The starting design is a 69-residue minibinder that lays a four-stranded sheet against a helix and neighbouring loops of its target, an amidase domain-containing protein.

Target sequence: MGAAAGAGASLAGSPTAAYAAPDQNDQGPDNFNEATIAQLQAAMANRQTSAVELTNFYLNRIQAIDERGPHLNSVIELNPDALAMAQAADASRRRGRVLGPLHGIPVLLKDNIDTGDKMQTSAGSFALVGQPAVRDSTVAAKLRAGGAVILGKANLSEWANFRSFGSSSGWSGRGGQCNNPYAIDRNPCGSSSGSGAAVSANLCAVALATETDGSIVCPAHMSGVVGIKPTVGVTSRAGVVPISHTQDTIGPHARTVADAAAVLTVIASQTFDGRDPVRQA

Starting binder sequence: MTLREVLEKYLPERADEILQAYEEIIDTDLVQQVGDIYFARHGNLVLFWRLDEEGDVEVVALAFLPDHH

This is the structural model for those sequences.
């Protein structure tokens, strides 16, 4: 359609043609399969893809792998506005405004991280389902300001295994059992199980996780991805549901160290940012 | 803290080598940068840092990546 229609094709006014990004690969580019953020940014800069096309690629993979095929159960809720965010990111790029290394990049957030949109922040518990969060967590606001596409919420151990010694790692009442992408009959460790599994299975480019003691590192290890626990205070906890009674941190799950660094550059607070207590309303 | 002090604490075996690569602004696999975040690796350890407005180092993370041999 794109290449075949390049010689003045009538498809320019078609709604279907409007969704056909400048894509020479009908099956979704091999560039997206485990592509780094740098590769994705280069592809968007060169008009080989768009944030909309990339977002659709990950939404389709979630349907095929997470919800149907192997039933990974790594995603608890999709953002109904993900494509609108992708369209906005593409429009901003066309105007020459690239807001950072995550501009147009689809990201999943662990379900204990507030987003001020239509999605729930439930920490995997039906007890918290009802009203979406009033405002973004600080990290979600930074992702949004950086032009990232918030794809959805990742499954986890309900209340980060706080509720009982008998809770299964990767299980939540709302999301069910998240499975290990390498051994579907084994759990992915927790509590950031969905974040690690989704990144490993290429259902998103990167994901946010949280940790008090091991909850970023263990699921990253079990899913074969990079998990980085930032120094406490580097990433704001404002608007993150406290899943443990000890001090938590927010950090990335990514397939490469460089991709983890790209997330950190976006979500890290400035030194001496005292707004953390003010923002934890 | 200075970068030397941070490197000597966390990556002592390669501190001089990493510091030299950083100070000479050589983009090598010894010191890499994404945005305002720098990172350097020795074995299974990766150190992430950035500079504050005063030019002092803020350690962002120290990560262990155990699936490397």
């Amino acid at each position: 359609m794109g290449a075949a229609a390049g010689a003045g094709a009538s498809l320019a006014g078609s709604p279907t043609a409007a969704y056909a990004a400048p894509d020479q690969n009908d099956q979704g580019p091999d560039n997206f399969n485990e592509a780094t953020i740098a590769q994705l940014q280069a592809a968007m800069a060169n008009r080989q893809t768009s944030a909309v096309e990339l977002t659709n690629f990950y939404l389709n993979r979630i349907q095929a792998i997470d919800e149907r095929g192997p039933h990974l159960n790594s995603v608890i809720e999709l953002n109904p506005d993900a494509l609108a965010m992708a369209q906005a990111a593409d429009a901003s790029r066309r105007r020459g405004r690239v807001l950072g290394p995550l501009h147009g990049i689809p990201v999943l957030l662990k379900d204990n991280i507030d987003t001020g949109d239509k999605m729930q922040t439930s920490a995997g518990s039906f007890a918290l389902v009802g009203q979406p969060a009033v405002r973004d967590s600080t990290v979600a606001a930074k992702l949004r300001a950086g032009g990232a596409v918030i794809l959805g919420k990742a499954n986890l151990s309900e209340w980060a295994n706080f509720r009982s010694f008998g809770s299964s790692s990767g299980w939540s009442g709302r999301g069910g059992q998240c499975n290990n992408p390498y051994a579907i009959d084994r759990n992915p460790c927790g509590s950031s199980s969905g974040s690690g599994a989704a990144v490993s299975a290429n259902l998103c480019a990167v994901a946010l996780a949280t940790e008090t003691d091991g909850s970023i590192v263990c699921p990253a290890h079990m899913s074969g991805v990079v998990g980085i626990k930032p120094t406490v205070g580097v990433t704001s906890r404002a608007g993150v549901v406290p899943i443990s009674h000890t001090q938590d941190t927010i950090g990335p799950h990514a397939r490469t160290v460089a991709d983890a660094a790209a997330v950190l550059t976006v979500i890290a607070s400035q030194t001496f940012d005292g707004r953390d207590p003010v923002r934890q309303a | 803290m200075t970068l030397r002090e941070v490197l000597e604490k966390y990556l002592p075996e390669r501190a001089d080598e990493i510091l030299q690569a950083y100070e000479e602004i050589i983009d090598t696999d010894l010191v890499q940068q994404v945005g305002d975040i720098y990172f350097a690796r020795h074995g299974n350890l990766v150190l992430f840092w950035r500079l504050d407005e005063e030019g002092d180092v803020e350690v962002v993370a120290l990560a262990f990546l155990p699936d490397h041999h």

The binder's Val34, Ile37, Phe39, Val46 and Phe48 cover the target helix from Val257 to Thr265. Binder Val59 and Val60 use their backbones to hydrogen bond with target Thr231, while binder Arg50 reaches the target loop around Ser269 and binder Leu65 rests on target Val226. However plausible they seem, all structures and binding effects described here are computed, not measured. Each step makes one or more replacements in the best design so far, called the reference.

## Step 1: F48A

Q: Could you check whether F48A gives the target a stronger predicted partner than the reference?

A: No, a far weaker one. Binder Phe48, on the third strand, lies against target Ile228, Val257, Ala261 and Leu264. With alanine, no reliable bound arrangement emerges. Removing the ring probably leaves a hollow over this nonpolar patch, and Phe48 stays.

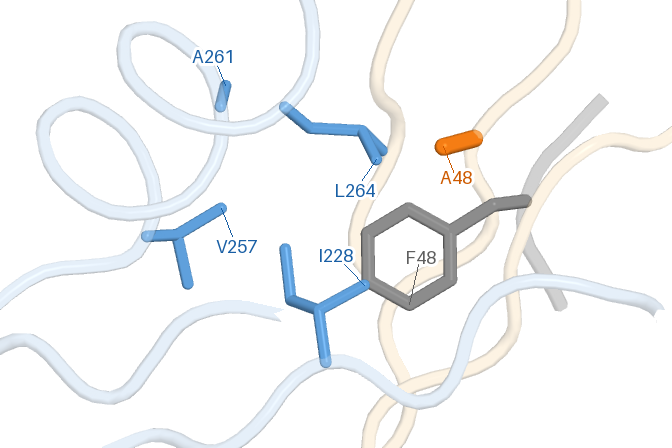
F48A is shown with the old side chain in gray, the new one in orange, and target Ile228, Val257, Ala261 and Leu264 in blue. The close-ups each come from a single predicted structure, whose polar contacts are dashed; the discussion ignores those that don't recur across predictions.

## Step 2: E53R

Q: What is the expected binding outcome of E53R?

A: Probably unchanged binding. Neither glutamate nor arginine makes lasting contact from this binder loop, which may explain why reversing the charge matters so little. The reference keeps Glu53.

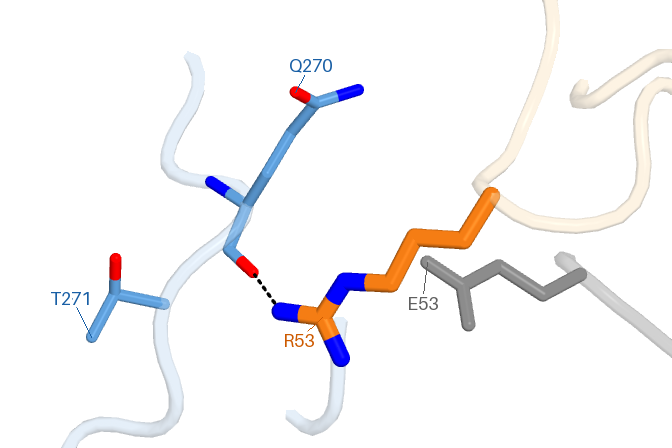
E53R is shown with target Gln270 and Thr271.

## Step 3: I37M, F48I, V59N, A61Q

Q: Are I37M, F48I, V59N and A61Q together likely to strengthen binding?

A: No, they are predicted to weaken it greatly. In the reference, binder Ile37 and Phe48 meet the target helix, Val59 bonds to target Thr231, and Ala61 grazes the target loop leading to it. The variant finds no convincing fit and is dropped. Reshaping so much of the sheet may spoil the match, but no single replacement can be blamed.

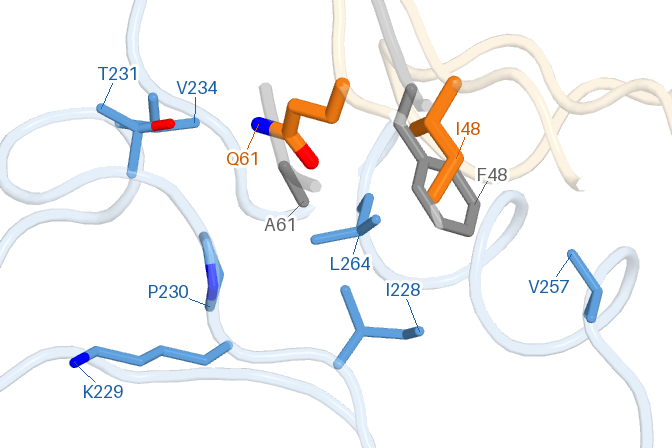
A61Q and F48I are shown with target Ile228 through Thr231, Val257 and Leu264.

## Step 4: D36P, A61K, A63E, P66L

Q: What is your verdict on D36P, A61K, A63E and P66L: a help, a hindrance, or neither for predicted binding?

A: A major hindrance. The original residues only brush the target: Asp36 at target Thr265, both alanines near target Ile228, and Pro66 at target His221. The variant cannot be placed with confidence and is set aside. Long, charged side chains may fit poorly where the alanines sit, though the proline changes could also matter.

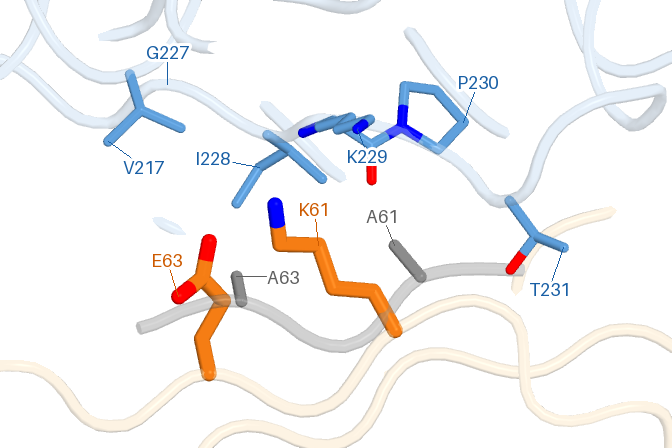
A61K and A63E are shown with target Val217 and Gly227 through Thr231.

## Step 5: R50D

Q: Does R50D give the target a stronger predicted partner than the reference?

A: No, a weaker one. On the binder's third strand, Arg50 leans on target Ala268 and Gln270 and hydrogen bonds to the Ser269 backbone. Aspartate trades these for a hydrogen bond to Gln270. The binder shifts, bringing its Val34 against target Pro101 and breaking its Val59 bond to target Thr231. Arginine's reach seems useful, and it stays.

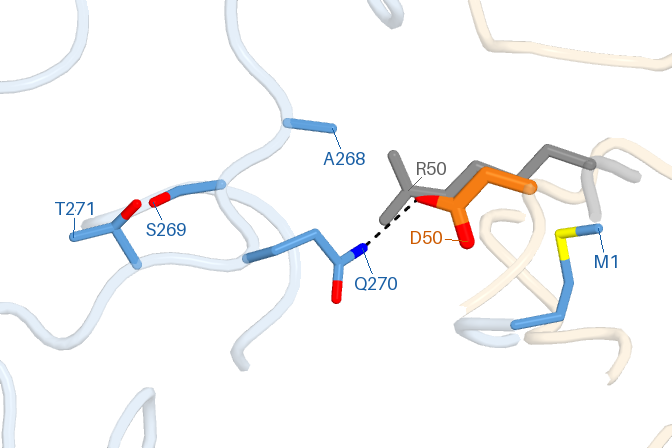
R50D is shown with target Ala268, Ser269 and Gln270.

## Step 6: I37F

Q: What is I37F expected to do to binding?

A: Probably diminish it sharply. Binder Ile37, on the second strand, nestles against target Leu264 and Thr265, whereas the phenylalanine variant has no dependable placement. The ring may be too bulky this close to the helix, so greater hydrophobic area need not help. Ile37 is retained.

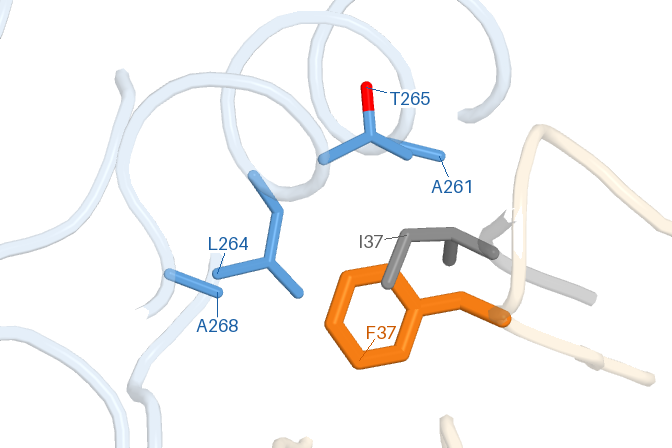
I37F is shown with target Ala261, Leu264, Thr265 and Ala268.

## Step 7: R41K

Q: Is R41K likely to strengthen binding?

A: No, it is predicted to be about neutral. Arg41, on the binder's second strand, skims target Val257. Lysine makes fuller contact there, but binder Val59 loses its bond to target Thr231. The two changes may offset each other, and the reference stands.

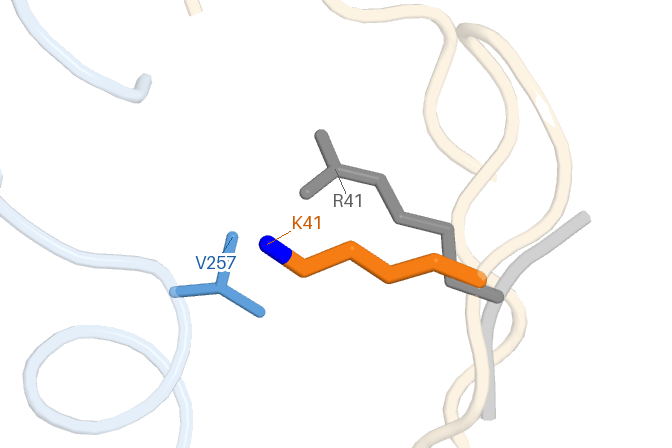
R41K is shown with target Val257.

## Step 8: I37M, F39V, V46F, R50S

Q: Would you call I37M, F39V, V46F and R50S a help, a hindrance, or neither?

A: A severe hindrance to predicted binding. Binder Ile37, Phe39 and Val46 normally cover the target helix, with Arg50 holding the loop beyond it. No trustworthy complex forms for the variant, which is discarded. Redistributing bulk across the sheet and shortening the arginine could each contribute.

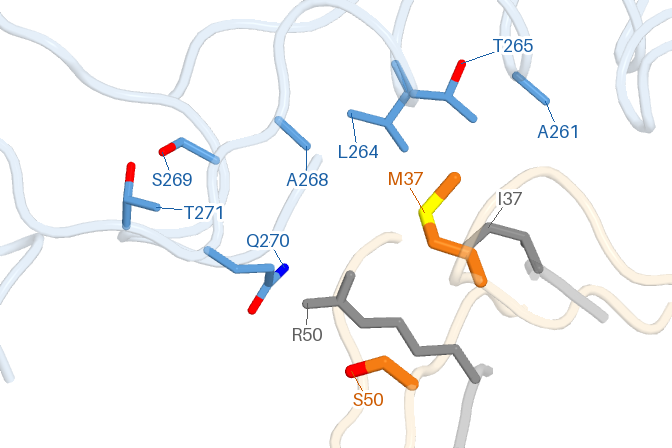
I37M and R50S are shown with target Leu264, Thr265 and Ala268 through Gln270.

## Step 9: H69F

Q: Could you check whether H69F gives the target a stronger predicted partner?

A: Yes, a stronger one. His69, at the binder's C terminus, has no settled contact, but phenylalanine lies across target Gly224, Val225 and Val226. Binder Leu65 also gains target Ile228, although binder Val59 loses its bond to target Thr231. The nonpolar ring plausibly anchors the tail on this valine-rich loop. This variant becomes the reference.

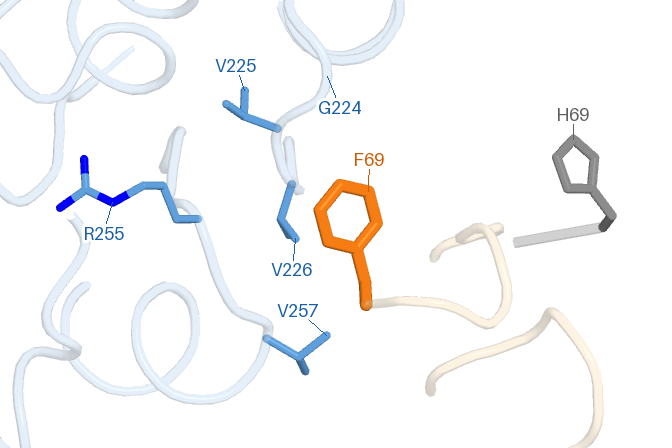
H69F is shown with target Gly224, Val225 and Val226.

## Step 10: V6I, V34P, V60A, F69M

Q: What is the expected binding outcome of V6I, V34P, V60A and F69M?

A: Probably much diminished binding. Proline at binder position 34 loses target Pro101, Ala261 and Ala262. Binder Ala60 keeps the backbone bonds to target Thr231 but gives up Val234 and Leu264. Met69 retains the tail's contacts, and binder position 6 stays out of the interface.

The binder also moves: its Ile37 bonds to target Thr265, its Val46 meets target Val257, and its Arg50 leaves target Gln270. Lost packing from Val34 and Val60 is a plausible cause, though neither replacement is isolated. None is kept.

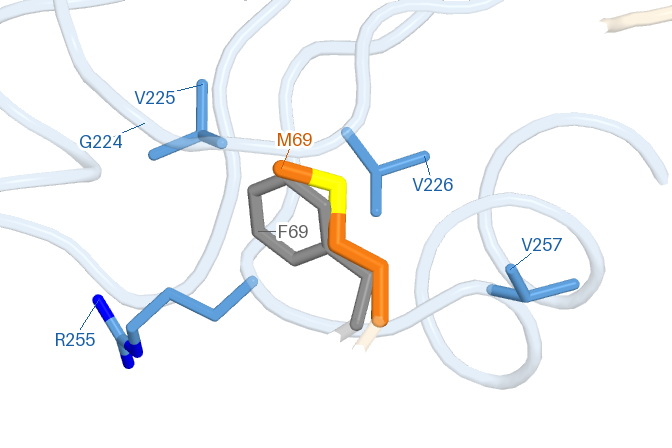
F69M is shown with target Gly224, Val225 and Val226.

## Step 11: D36S

Q: Is D36S likely to strengthen binding?

A: No, the prediction is roughly neutral. In a binder loop, Asp36 hardly reaches target Thr265, while Ser36 forms a backbone hydrogen bond with it. Binder Val34 gains target Ala258, but binder Phe48 loses target Ala261. An extra hydrogen bond need not bring a net gain, and the reference is unchanged.

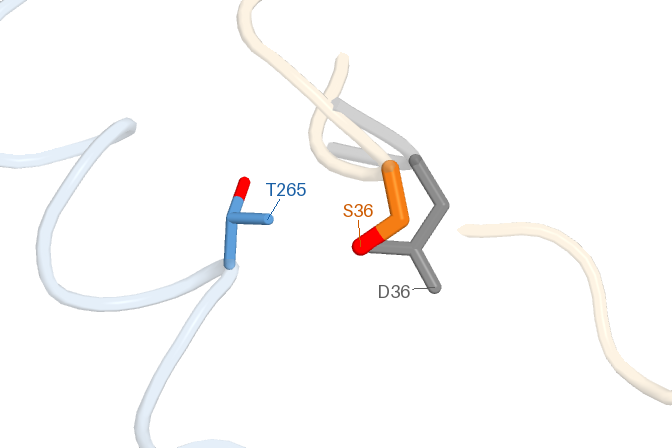
D36S is shown with target Thr265.

## Step 12: V34K

Q: Could you give your verdict on V34K: a help, a hindrance, or neither?

A: A large hindrance to modelled binding. Val34, on the binder's first strand, touches target Pro101, Ala261 and Ala262, while lysine touches Ala258 and Ala261. The binder repositions, so its Tyr10, Val46 and Ala61 meet target Lys229, Val257 and Pro230, respectively, but its Val60 and Leu65 lose target Leu264 and Ile228. A long, charged side chain probably suits this nonpolar spot poorly. Val34 stays.

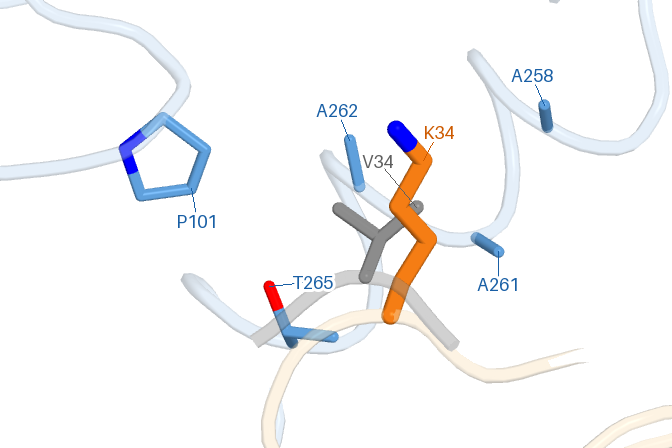
V34K is shown with target Pro101, Ala258, Ala261 and Ala262.

## Step 13: D36A, F48D, L65I, F69Y

Q: Do D36A, F48D, L65I and F69Y give the target a stronger predicted partner?

A: No, a much weaker one. Binder Asp36 makes little contact, but Phe48 fills the central nonpolar patch, and Leu65 and Phe69 cover the target loop from Gly224 to Ile228. The variant has no credible docking position and is rejected. Burying a charge at position 48 is a natural suspect, though the other replacements may share responsibility.

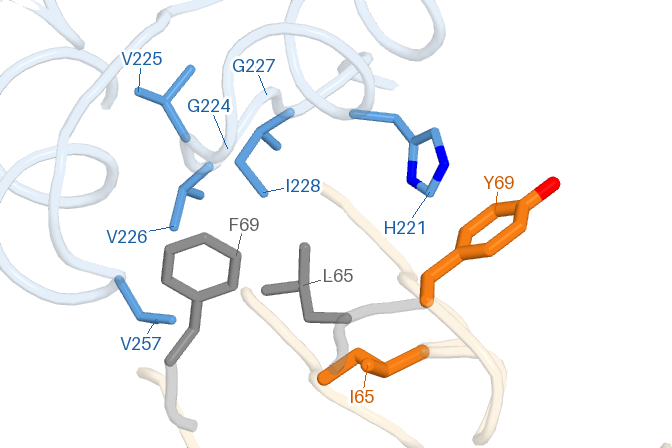
F69Y and L65I are shown with target Gly224 through Ile228.

## Step 14: I37F

Q: With Phe69 now in the binder, what binding outcome is expected of I37F?

A: Probably greatly diminished binding again. Binder Ile37 here contacts target Ala261, Leu264 and Thr265, and phenylalanine once more leaves the placement uncertain. The added tail contacts apparently cannot make up for a poor fit at the helix. The reference holds.

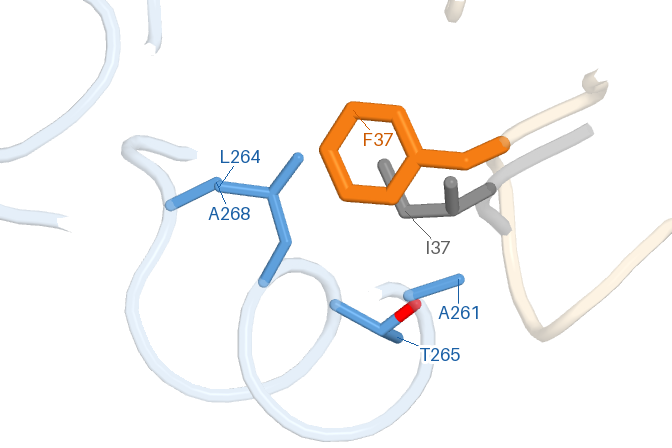
I37F is shown with target Ala261, Leu264, Thr265 and Ala268.

## Step 15: I37L, F39I, A63V, L65I

Q: Are I37L, F39I, A63V and L65I likely to strengthen binding?

A: No, they are expected to weaken it severely. Binder Ile37 and Phe39 sit on the target helix, while Ala63 lightly touches target Ile228 and Leu65 covers target Val226 and Ile228. The variant yields no well-defined complex and is dropped. All four replacements remain nonpolar, which suggests that shape matters too, without showing at which position.

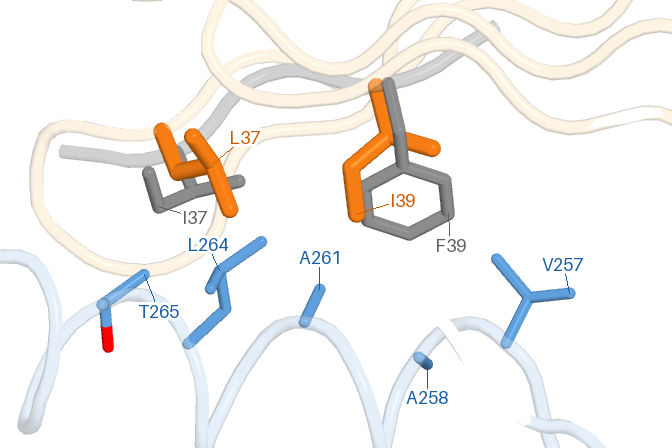
I37L and F39I are shown with target Val257, Ala258, Ala261, Leu264 and Thr265.

## Step 16: D36S, G43E, E54D, E58D

Q: Are D36S, G43E, E54D and E58D a help, a hindrance, or neither for predicted binding?

A: A help. Binder Ser36 again gains a backbone hydrogen bond to target Thr265, and binder Val34 picks up target Ala258. Binder loop positions 43 and 54 have no persistent contact before or after, and position 58, on the fourth strand, loses its faint touch on target Gln270. Since D36S alone is about neutral, the contacts do not explain the gain. All four replacements enter the reference.

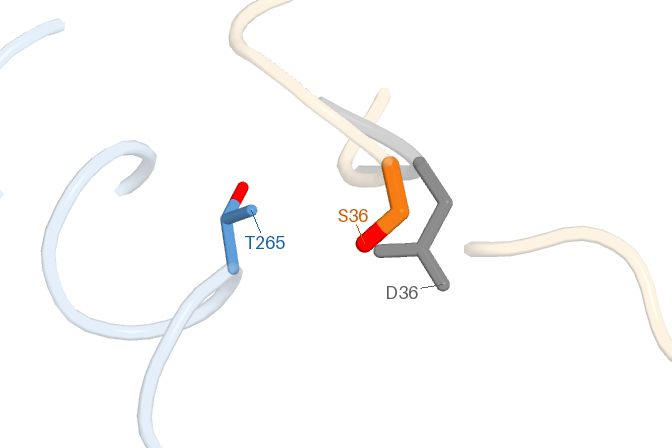
D36S is shown with target Thr265.

## What this target wants

The best design overall carries D36S, G43E, E54D, E58D and H69F. It has a confidently modelled interface and is predicted to bind far better than the starting design.

Final binder sequence: MTLREVLEKYLPERADEILQAYEEIIDTDLVQQVGSIYFARHENLVLFWRLDEDGDVDVVALAFLPDHF

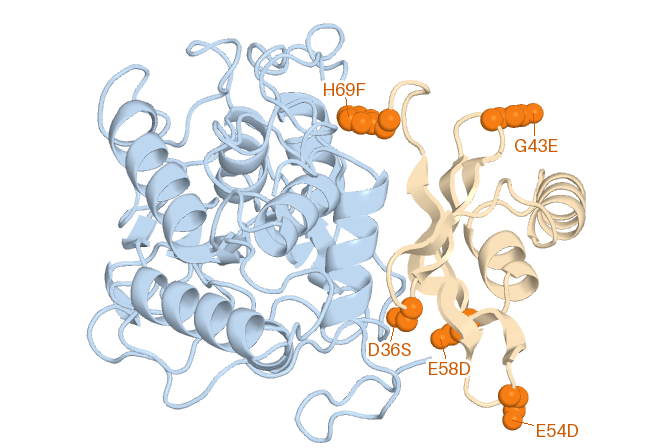
The whole final complex is shown with the target in pale blue, the binder in pale orange, and side chains that differ from the start as orange spheres.

The predictions favor a closely fitted nonpolar sheet over the target helix, with compact Val34, branched Ile37 and aromatic Phe39 and Phe48 on the binder. Around this core, they favor a long Arg50 reaching the backbone of target Ser269 and a nonpolar tail, with Leu65 and Phe69 on the target loop around Val226. Binder Val60 pairs its backbone with target Thr231 and rests its side chain on Val234 and Leu264. Support for binder Phe39, Val60 and Leu65 is less direct, since they change only alongside other positions.

The predictions argue against stripping the ring from binder position 48, adding one at 37, placing lysine at 34 or placing aspartate at 50. Reshaping several packed positions at once also fares poorly. They favor preserving the core and adding contact at its edge.